# Shaping an antibody interface against a DUF1801 protein

The starting design is an antibody Fv set against a DUF1801 domain-containing protein from Cyclobacteriaceae. All structures here are computed, and every outcome is a computational assessment of the interface, not a measurement.

Target: MKTESSNPVLIYLDQLDHPLKPEILKIREIIFSANPDLTEHIKWNAPSFCLEGEDKITYNLSPKKDSIQLVLHRGAKKRDLPKEKLINEDSGLLKWAANDRAVIRFTSMQEILEDETKIQEIIQKWLEVA

Starting Fv: VH: QVQLQETGGGLVQPGGSMKISCVTSGFTFSNSDMSWVRQSPGKGLEWVAEIDDEDDSYTTYYAPSVKGRFTVSRDDSQNMVYLQMNNLRAEDTGIYYCAQLEVLPIPGDYWGQGTTVTVSS VL: DIVLTQTPLTLPVSPGQRATISCRASQSLENALGIYLNWYQQKPGQPPKLLVHAASILASGVPARFSGSGSGTDFTLTIHPVEPEDFATYYCQQDLEYPLTFGGGTKLEIK

Predicted structure:
Amino acid sequence: MKTESSNPVLIYLDQLDHPLKPEILKIREIIFSANPDLTEHIKWNAPSFCLEGEDKITYNLSPKKDSIQLVLHRGAKKRDLPKEKLINEDSGLLKWAANDRAVIRFTSMQEILEDETKIQEIIQKWLEVA
Amino acid sequence: QVQLQETGGGLVQPGGSMKISCVTSGFTFSNSDMSWVRQSPGKGLEWVAEIDDEDDSYTTYYAPSVKGRFTVSRDDSQNMVYLQMNNLRAEDTGIYYCAQLEVLPIPGDYWGQGTTVTVSS
Amino acid sequence: DIVLTQTPLTLPVSPGQRATISCRASQSLENALGIYLNWYQQKPGQPPKLLVHAASILASGVPARFSGSGSGTDFTLTIHPVEPEDFATYYCQQDLEYPLTFGGGTKLEIK
């Protein structure tokens, strides 16, 4: 395990000036609680979380937008689209962009805390199949 | 397979109006921001307009060169994005692409083949 | 608005050589969140295709002979070695703020 000062994601988060920074930090805790074997790095201008060397979950923190999004995906490799959505769930939290790509949008700490168990379960399911 | 197909281009006189359309398939259109980008020999690529999805209240954005003259809109039930172009000028001549200028942390960069708009006397 | 100035406008090279294309922004494209400069390739009769995201990250399927670099206001796309299929026009583009803007393009030509 790296020391905290050598982790690029922690350096990035320390320097981050974002109105929803507490929410971003809380979501990161939920992500690792769902699978502590994830690794993290900065890619695509945001924290990205990998399982077995492949990016699976990445923030979208674009300054053009005034919300934060957590993107569930299968990494940068081109792949054939699955015939159906990769996971079957009905929480109402997922906004699907494709059968293998979905987004969870966050606007407040209250939403995150109310949905914490659902978010964790969605991430667990995603990482099992993605 | 992702597909974007623009239609409606053609010849129009200066001061005239034209509406171009883009039909999409292969992705969840209602959850995507959509853009128009044009290209001319004299000016290269120029981003023209963008319309957000319903979650962002269909907010629209325009390049200064077209603001007040062009209106972007969408119909999520038909997977269509539109560009209404009024008071057209010679400098509006070009190939108009619809594009999903994708969330860049994620793979995907989808463009149509374009439709040609010619503004000429 | 952020103005992107590309140089050169036309770049003649022979296959096997190095091509270097510059993009200069009228203000920094870098903040604490990242770098907001992208590169596109366009071949005749085709729409643009994303090559590089965030100054240096190659898009999926882009060969390793392409590389992007730079920070602040000065950015470079490098192709080494140039292959015959690389003769095309290259555009930089910023996505830091609206309006999104492109550079004027650099046409890579056979010398």

Binder residues carry H: (heavy chain) or L: (light chain), and target residues have no prefix. Numbering is sequential along each chain, not by an antibody scheme.

Aspartates in and around CDR-H2 form salt bridges with K65, K95 and R105, while CDR-H1 lies along the strand bearing W96 and A97. CDR-H3 rests on W44, T58, H73 and R101. The light chain meets L16, W44, N45, P63 and K64. Each round modifies the baseline, the best design so far.

## 1. H:N31W, L:G34S and L:A55S

This variant ranks lower than the start. In the baseline, H:N31 lies against K95 and hydrogen-bonds to the W96 backbone, L:G34 grazes N45, and L:A55 has no stable contact. All three side chains grow, but the variant cannot be placed reliably, so the cause is unresolved.

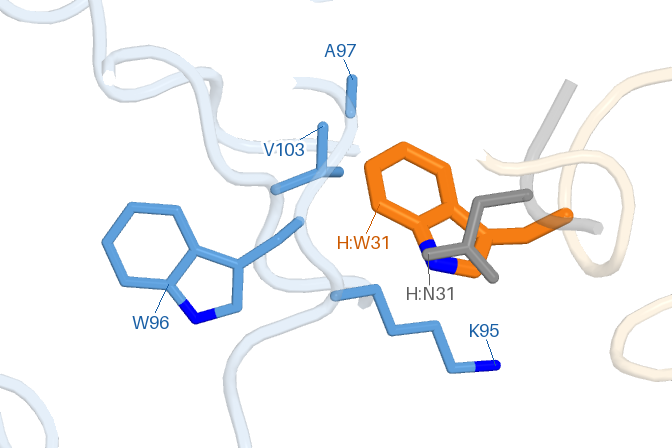
H:N31W beside K95, W96 and A97, with the old side chain gray, the new one orange and target residues blue. In every panel, a dashed line is a polar contact in that particular model; a bond that most other predictions lack is treated as absent in the text.

## 2. L:G34D and L:S60V

The modelled interface deteriorates. Valine lacks the hydroxyl with which L:S60 can bond to the A76 backbone, and aspartate brings a charge close to N45. Either might be costly, though the new binding geometry is uncertain.

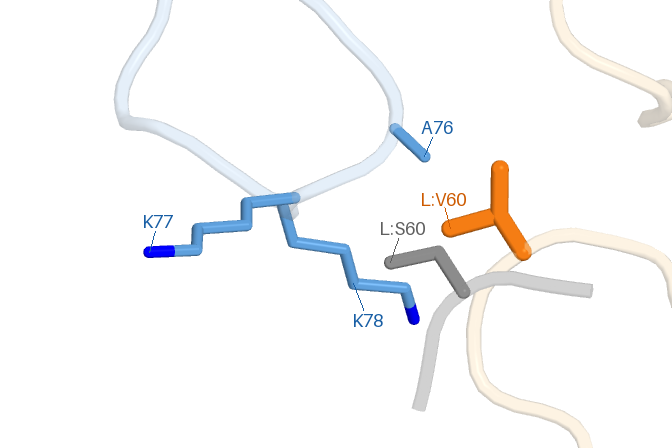
L:S60V near A76, K77 and K78.

## 3. H:G26V, H:D56E and L:H53F

These substitutions are predicted to weaken binding. Originally H:G26 brushes L81, H:D56 pairs with R105, and framework residue L:H53 leans on W44. Glutamate keeps the charge and phenylalanine keeps a ring, yet no dependable pose emerges, and the contacts do not explain the loss.

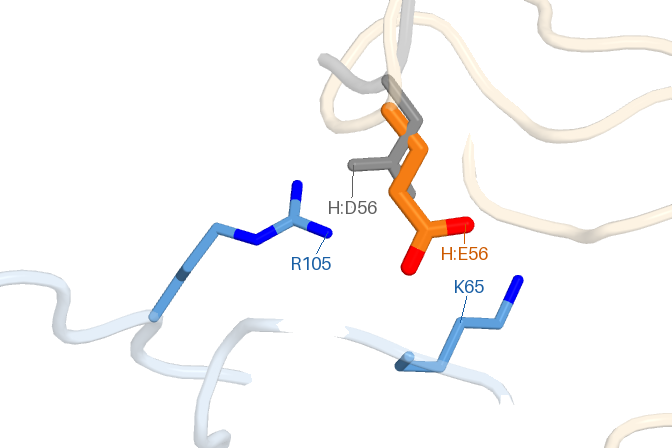
H:D56E with K65 and R105, the variant laid onto the earlier design's pose.

## 4. H:F27E and H:P105N

The pair ranks lower. H:F27 hardly reaches A97, whereas H:P105 sits against W44 and T58. Asparagine may sacrifice both proline's nonpolar packing and its restraint on CDR-H3. That is an inference, since the variant's position is unclear and two residues change.

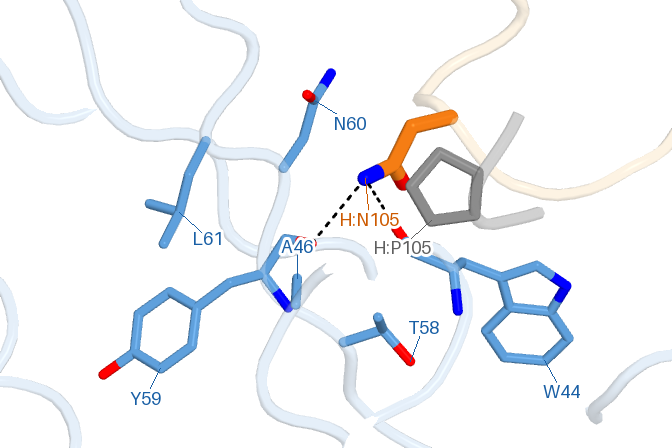
H:P105N among W44, T58 and N60.

## 5. L:Y36L and L:S60W

Here the modelled interface deteriorates sharply. Leucine removes the aromatic ring lying on P63, a favorable kind of partner for proline. Tryptophan replaces the small serine bonded to the A76 backbone. Lost packing and crowding are both plausible, but there is no trustworthy pose to distinguish them.

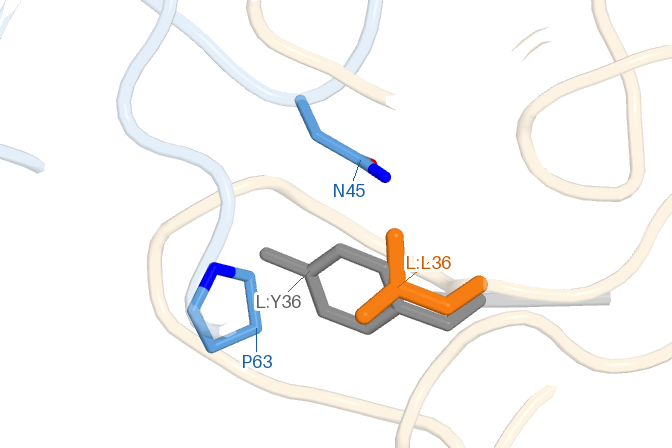
L:Y36L beside N45 and P63, the variant superposed on the earlier design's pose.

## 6. H:T28R and L:G34F

Predicted binding weakens. H:T28 fits against W96 and A97 and hydrogen-bonds to their backbone, an arrangement that a long, charged arginine might disturb. Phenylalanine also adds considerable bulk near N45. The placement is too uncertain to confirm either explanation.

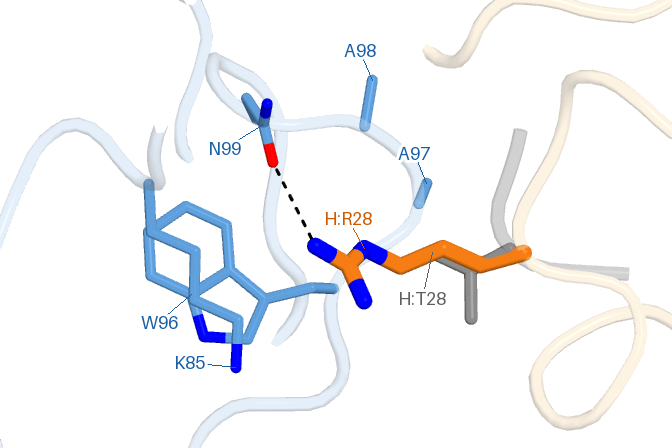
H:T28R near W96, A97 and A98.

## 7. H:D55L and L:A54L

This design ranks below the baseline. H:D55L gives up a salt bridge with K95, and L:A54L enlarges a residue that only skims N45. With no reliable model of the complex, we cannot tell whether the leucines gain any packing or which one matters.

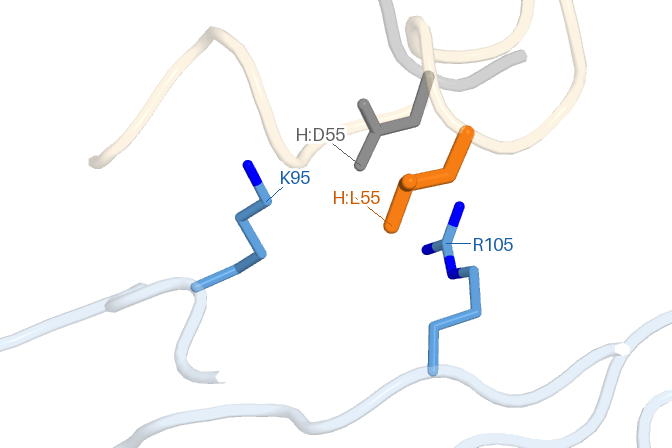
H:D55L with K95 and R105.

## 8. L:L33G and L:Y36Q

Again the modelled interface deteriorates. The substitutions remove a leucine that lies against L16 and the ring that covers P63. Reduced nonpolar contact from CDR-L1 is a reasonable reading, although the new pose is in doubt.

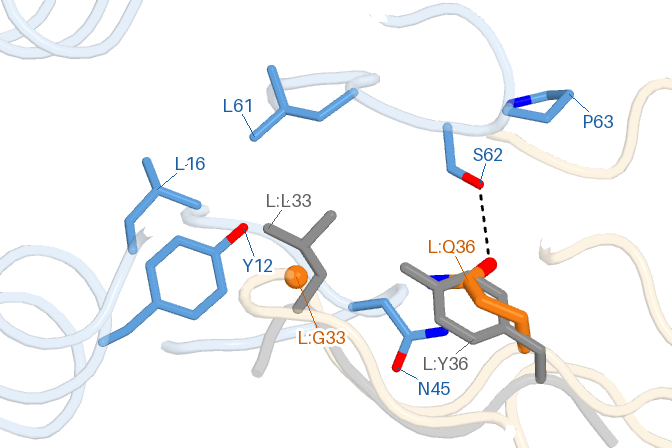
L:L33G and L:Y36Q near Y12, L16, N45 and P63.

## 9. H:E102W, L:D95S and L:Y98D

The ranking is essentially unchanged, and the starting design remains the baseline. L:D98 forms a salt bridge with K64 where tyrosine had packed, but L:S95 loses the backbone hydrogen bond that aspartate made to that lysine. H:W102 just reaches W44, whereas the glutamate had no steady partner.

Elsewhere, H:D55, H:D56 and H:P107 gain packing on R105, K65 and W44, respectively. Gains and losses may cancel: a new salt bridge does not guarantee a better design.

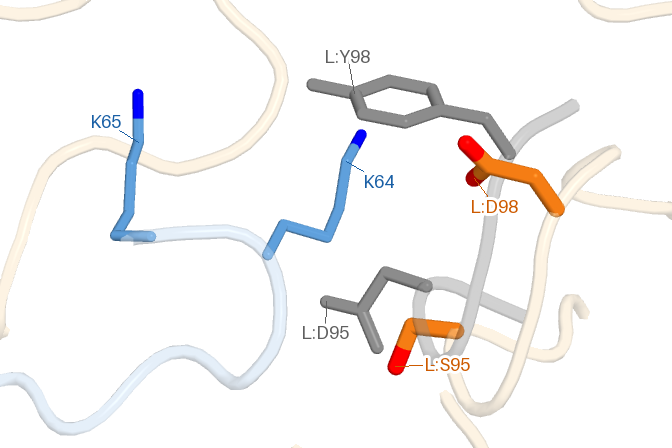
L:Y98D and L:D95S beside K64 and K65.

## 10. H:D52L, H:D55W and H:D56M

The modelled interface improves, and this variant becomes the baseline. The aspartates had paired with K65, K95 and R105, respectively. Now H:L52 and H:M56 pack against K65, while H:W55 rests on S67 and R105. The retained H:D53 gains a salt bridge with R105.

Lysine and arginine have hydrocarbon stems beneath their charged tips. Covering these while keeping an acid nearby may suit the patch better than a crowd of carboxylates, which repel one another and are costly to strip of water. The credit belongs to the set.

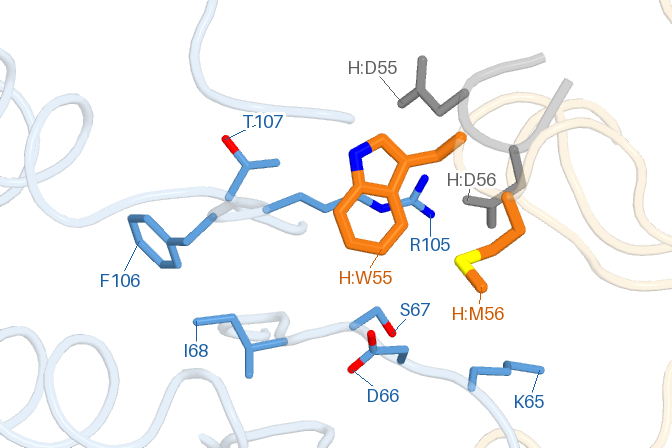
H:D55W and H:D56M near K65, S67 and R105.

## 11. H:I106K, L:G34D and L:A59E

This combination ranks far lower. In the new baseline, H:I106 only grazes R101, L:G34 brushes N45, and L:A59 has no lasting contact. Lysine near R101 could be repelled, and L:G34D also appeared in the lower-ranked round 2 variant. Neither is isolated, and the pose is unreliable.

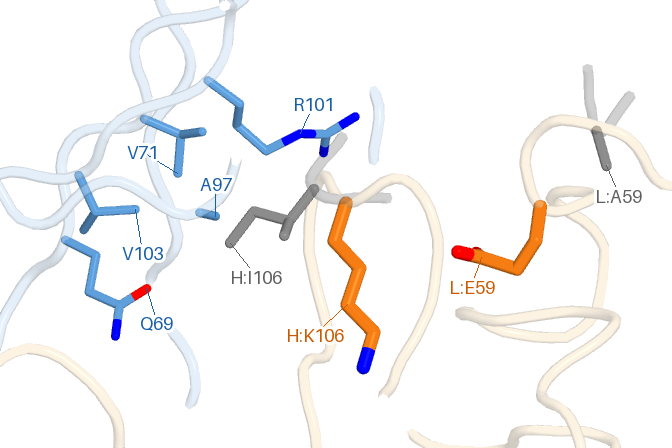
H:I106K and L:A59E, with target residues including V71, A97 and R101.

## 12. H:L104V, H:I106Y and L:D95K

Binding is predicted to weaken greatly. H:L104 and H:I106 make marginal contact with W44 and R101, respectively, and the L:D95 backbone bonds to K64. Placing a lysine beside K64 may cause repulsion, and the other substitutions may reshape CDR-H3. The variant's uncertain geometry leaves both ideas open.

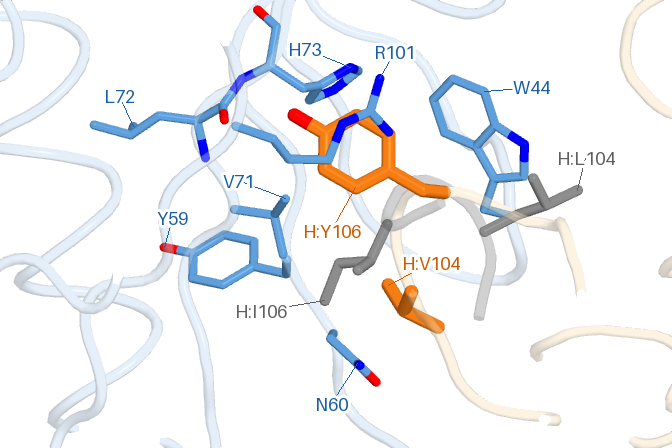
H:I106Y and H:L104V near W44, V71, H73 and R101, the variant laid onto the earlier design's pose.

## 13. H:F27R and L:A32G

The design ranks higher, and both substitutions are carried forward. Neither phenylalanine nor arginine at H:27 holds a steady target contact. L:A32 brushes Y12 and Q15, and glycine keeps only the light touch on Q15.

The gains lie elsewhere: H:M56 meets S67, H:I106 meets H73, and H:P107 meets W44. The loops may settle differently, but contacts at the substituted positions do not explain the improvement.

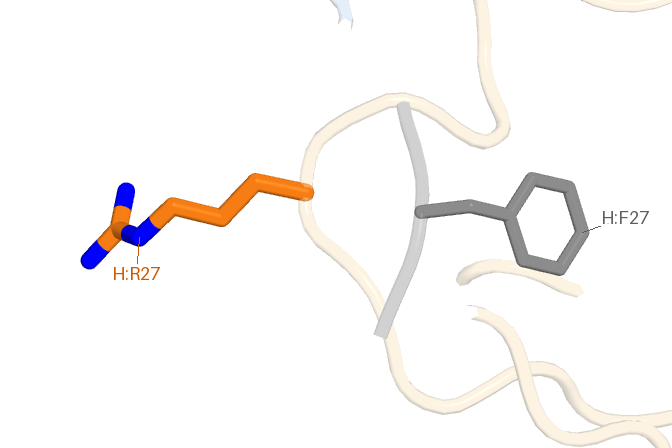
H:F27R, with the old binder laid onto the new pose and no target residue close enough to draw.

## 14. H:N31W, H:I106E and L:G34S

The modelled interface improves greatly, and all three substitutions are kept. H:N31 had a backbone hydrogen bond to R105; tryptophan instead spreads across K95, W96 and A97. H:I106 lay against W44, H73, G75 and A76; glutamate keeps the W44 contact and forms a salt bridge with R101. L:S34 turns glycine's slight contact into hydrogen bonds with Y12 and N45, including the N45 backbone.

H:D33 gains a salt bridge with R105, while H:D53 pairs with K95 and packs on R105. Lost are the H:P105 backbone bond to R101 and the packing of L:L33 on L16 and L:H53 on W44.

H:N31W and L:G34S also appeared in round 1, with a different companion and baseline. Their value may depend on context, so this gain cannot be assigned to H:I106E alone.

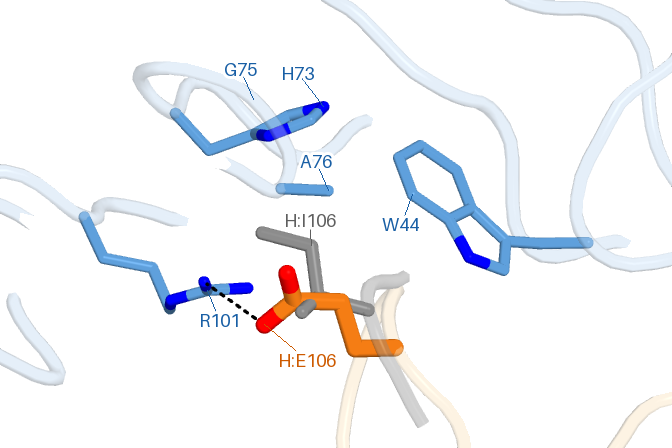
H:I106E among W44, H73 and R101.

## What this target wants from a binder

The round 14 design is the best overall. It ranks far above the start, and its interface is predicted with confidence.

Final Fv: VH: QVQLQETGGGLVQPGGSMKISCVTSGRTFSWSDMSWVRQSPGKGLEWVAEILDEWMSYTTYYAPSVKGRFTVSRDDSQNMVYLQMNNLRAEDTGIYYCAQLEVLPEPGDYWGQGTTVTVSS VL: DIVLTQTPLTLPVSPGQRATISCRASQSLENGLSIYLNWYQQKPGQPPKLLVHAASILASGVPARFSGSGSGTDFTLTIHPVEPEDFATYYCQQDLEYPLTFGGGTKLEIK

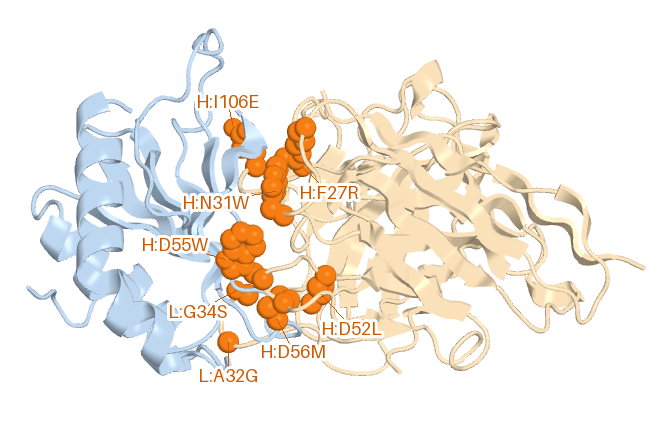
The final complex, with the target pale blue, the binder pale orange and side chains that differ from the start as orange spheres.

Around K65, K95 and R105, the predictions favor a mixture of packing and charge. Large or nonpolar side chains at H:W31, H:L52, H:W55 and H:M56 cover the surface, while H:D33 and H:D53 supply salt bridges.

In CDR-H3, they favor nonpolar residues flanked by acids. H:L104, H:P105 and H:P107 together cover W44, T58, V71 and H73, while H:E102 pairs with K65 and H:E106 with R101.

In the light chain, they favor a small hydroxyl at L:S34 for Y12 and N45, and a hydrophobic L:L33 against the helix carrying I11, Y12 and Q15. The L:Y36 ring covers P63, and L:D95, L:Y98 and L:L100 surround K64.

The predictions argue against lysine at H:106 or L:95, aspartate or phenylalanine at L:34, hydrophobic replacements for L:S60, and loss of H:P105 or L:Y36. These cautions are tentative, because each comes from combined substitutions with uncertain poses.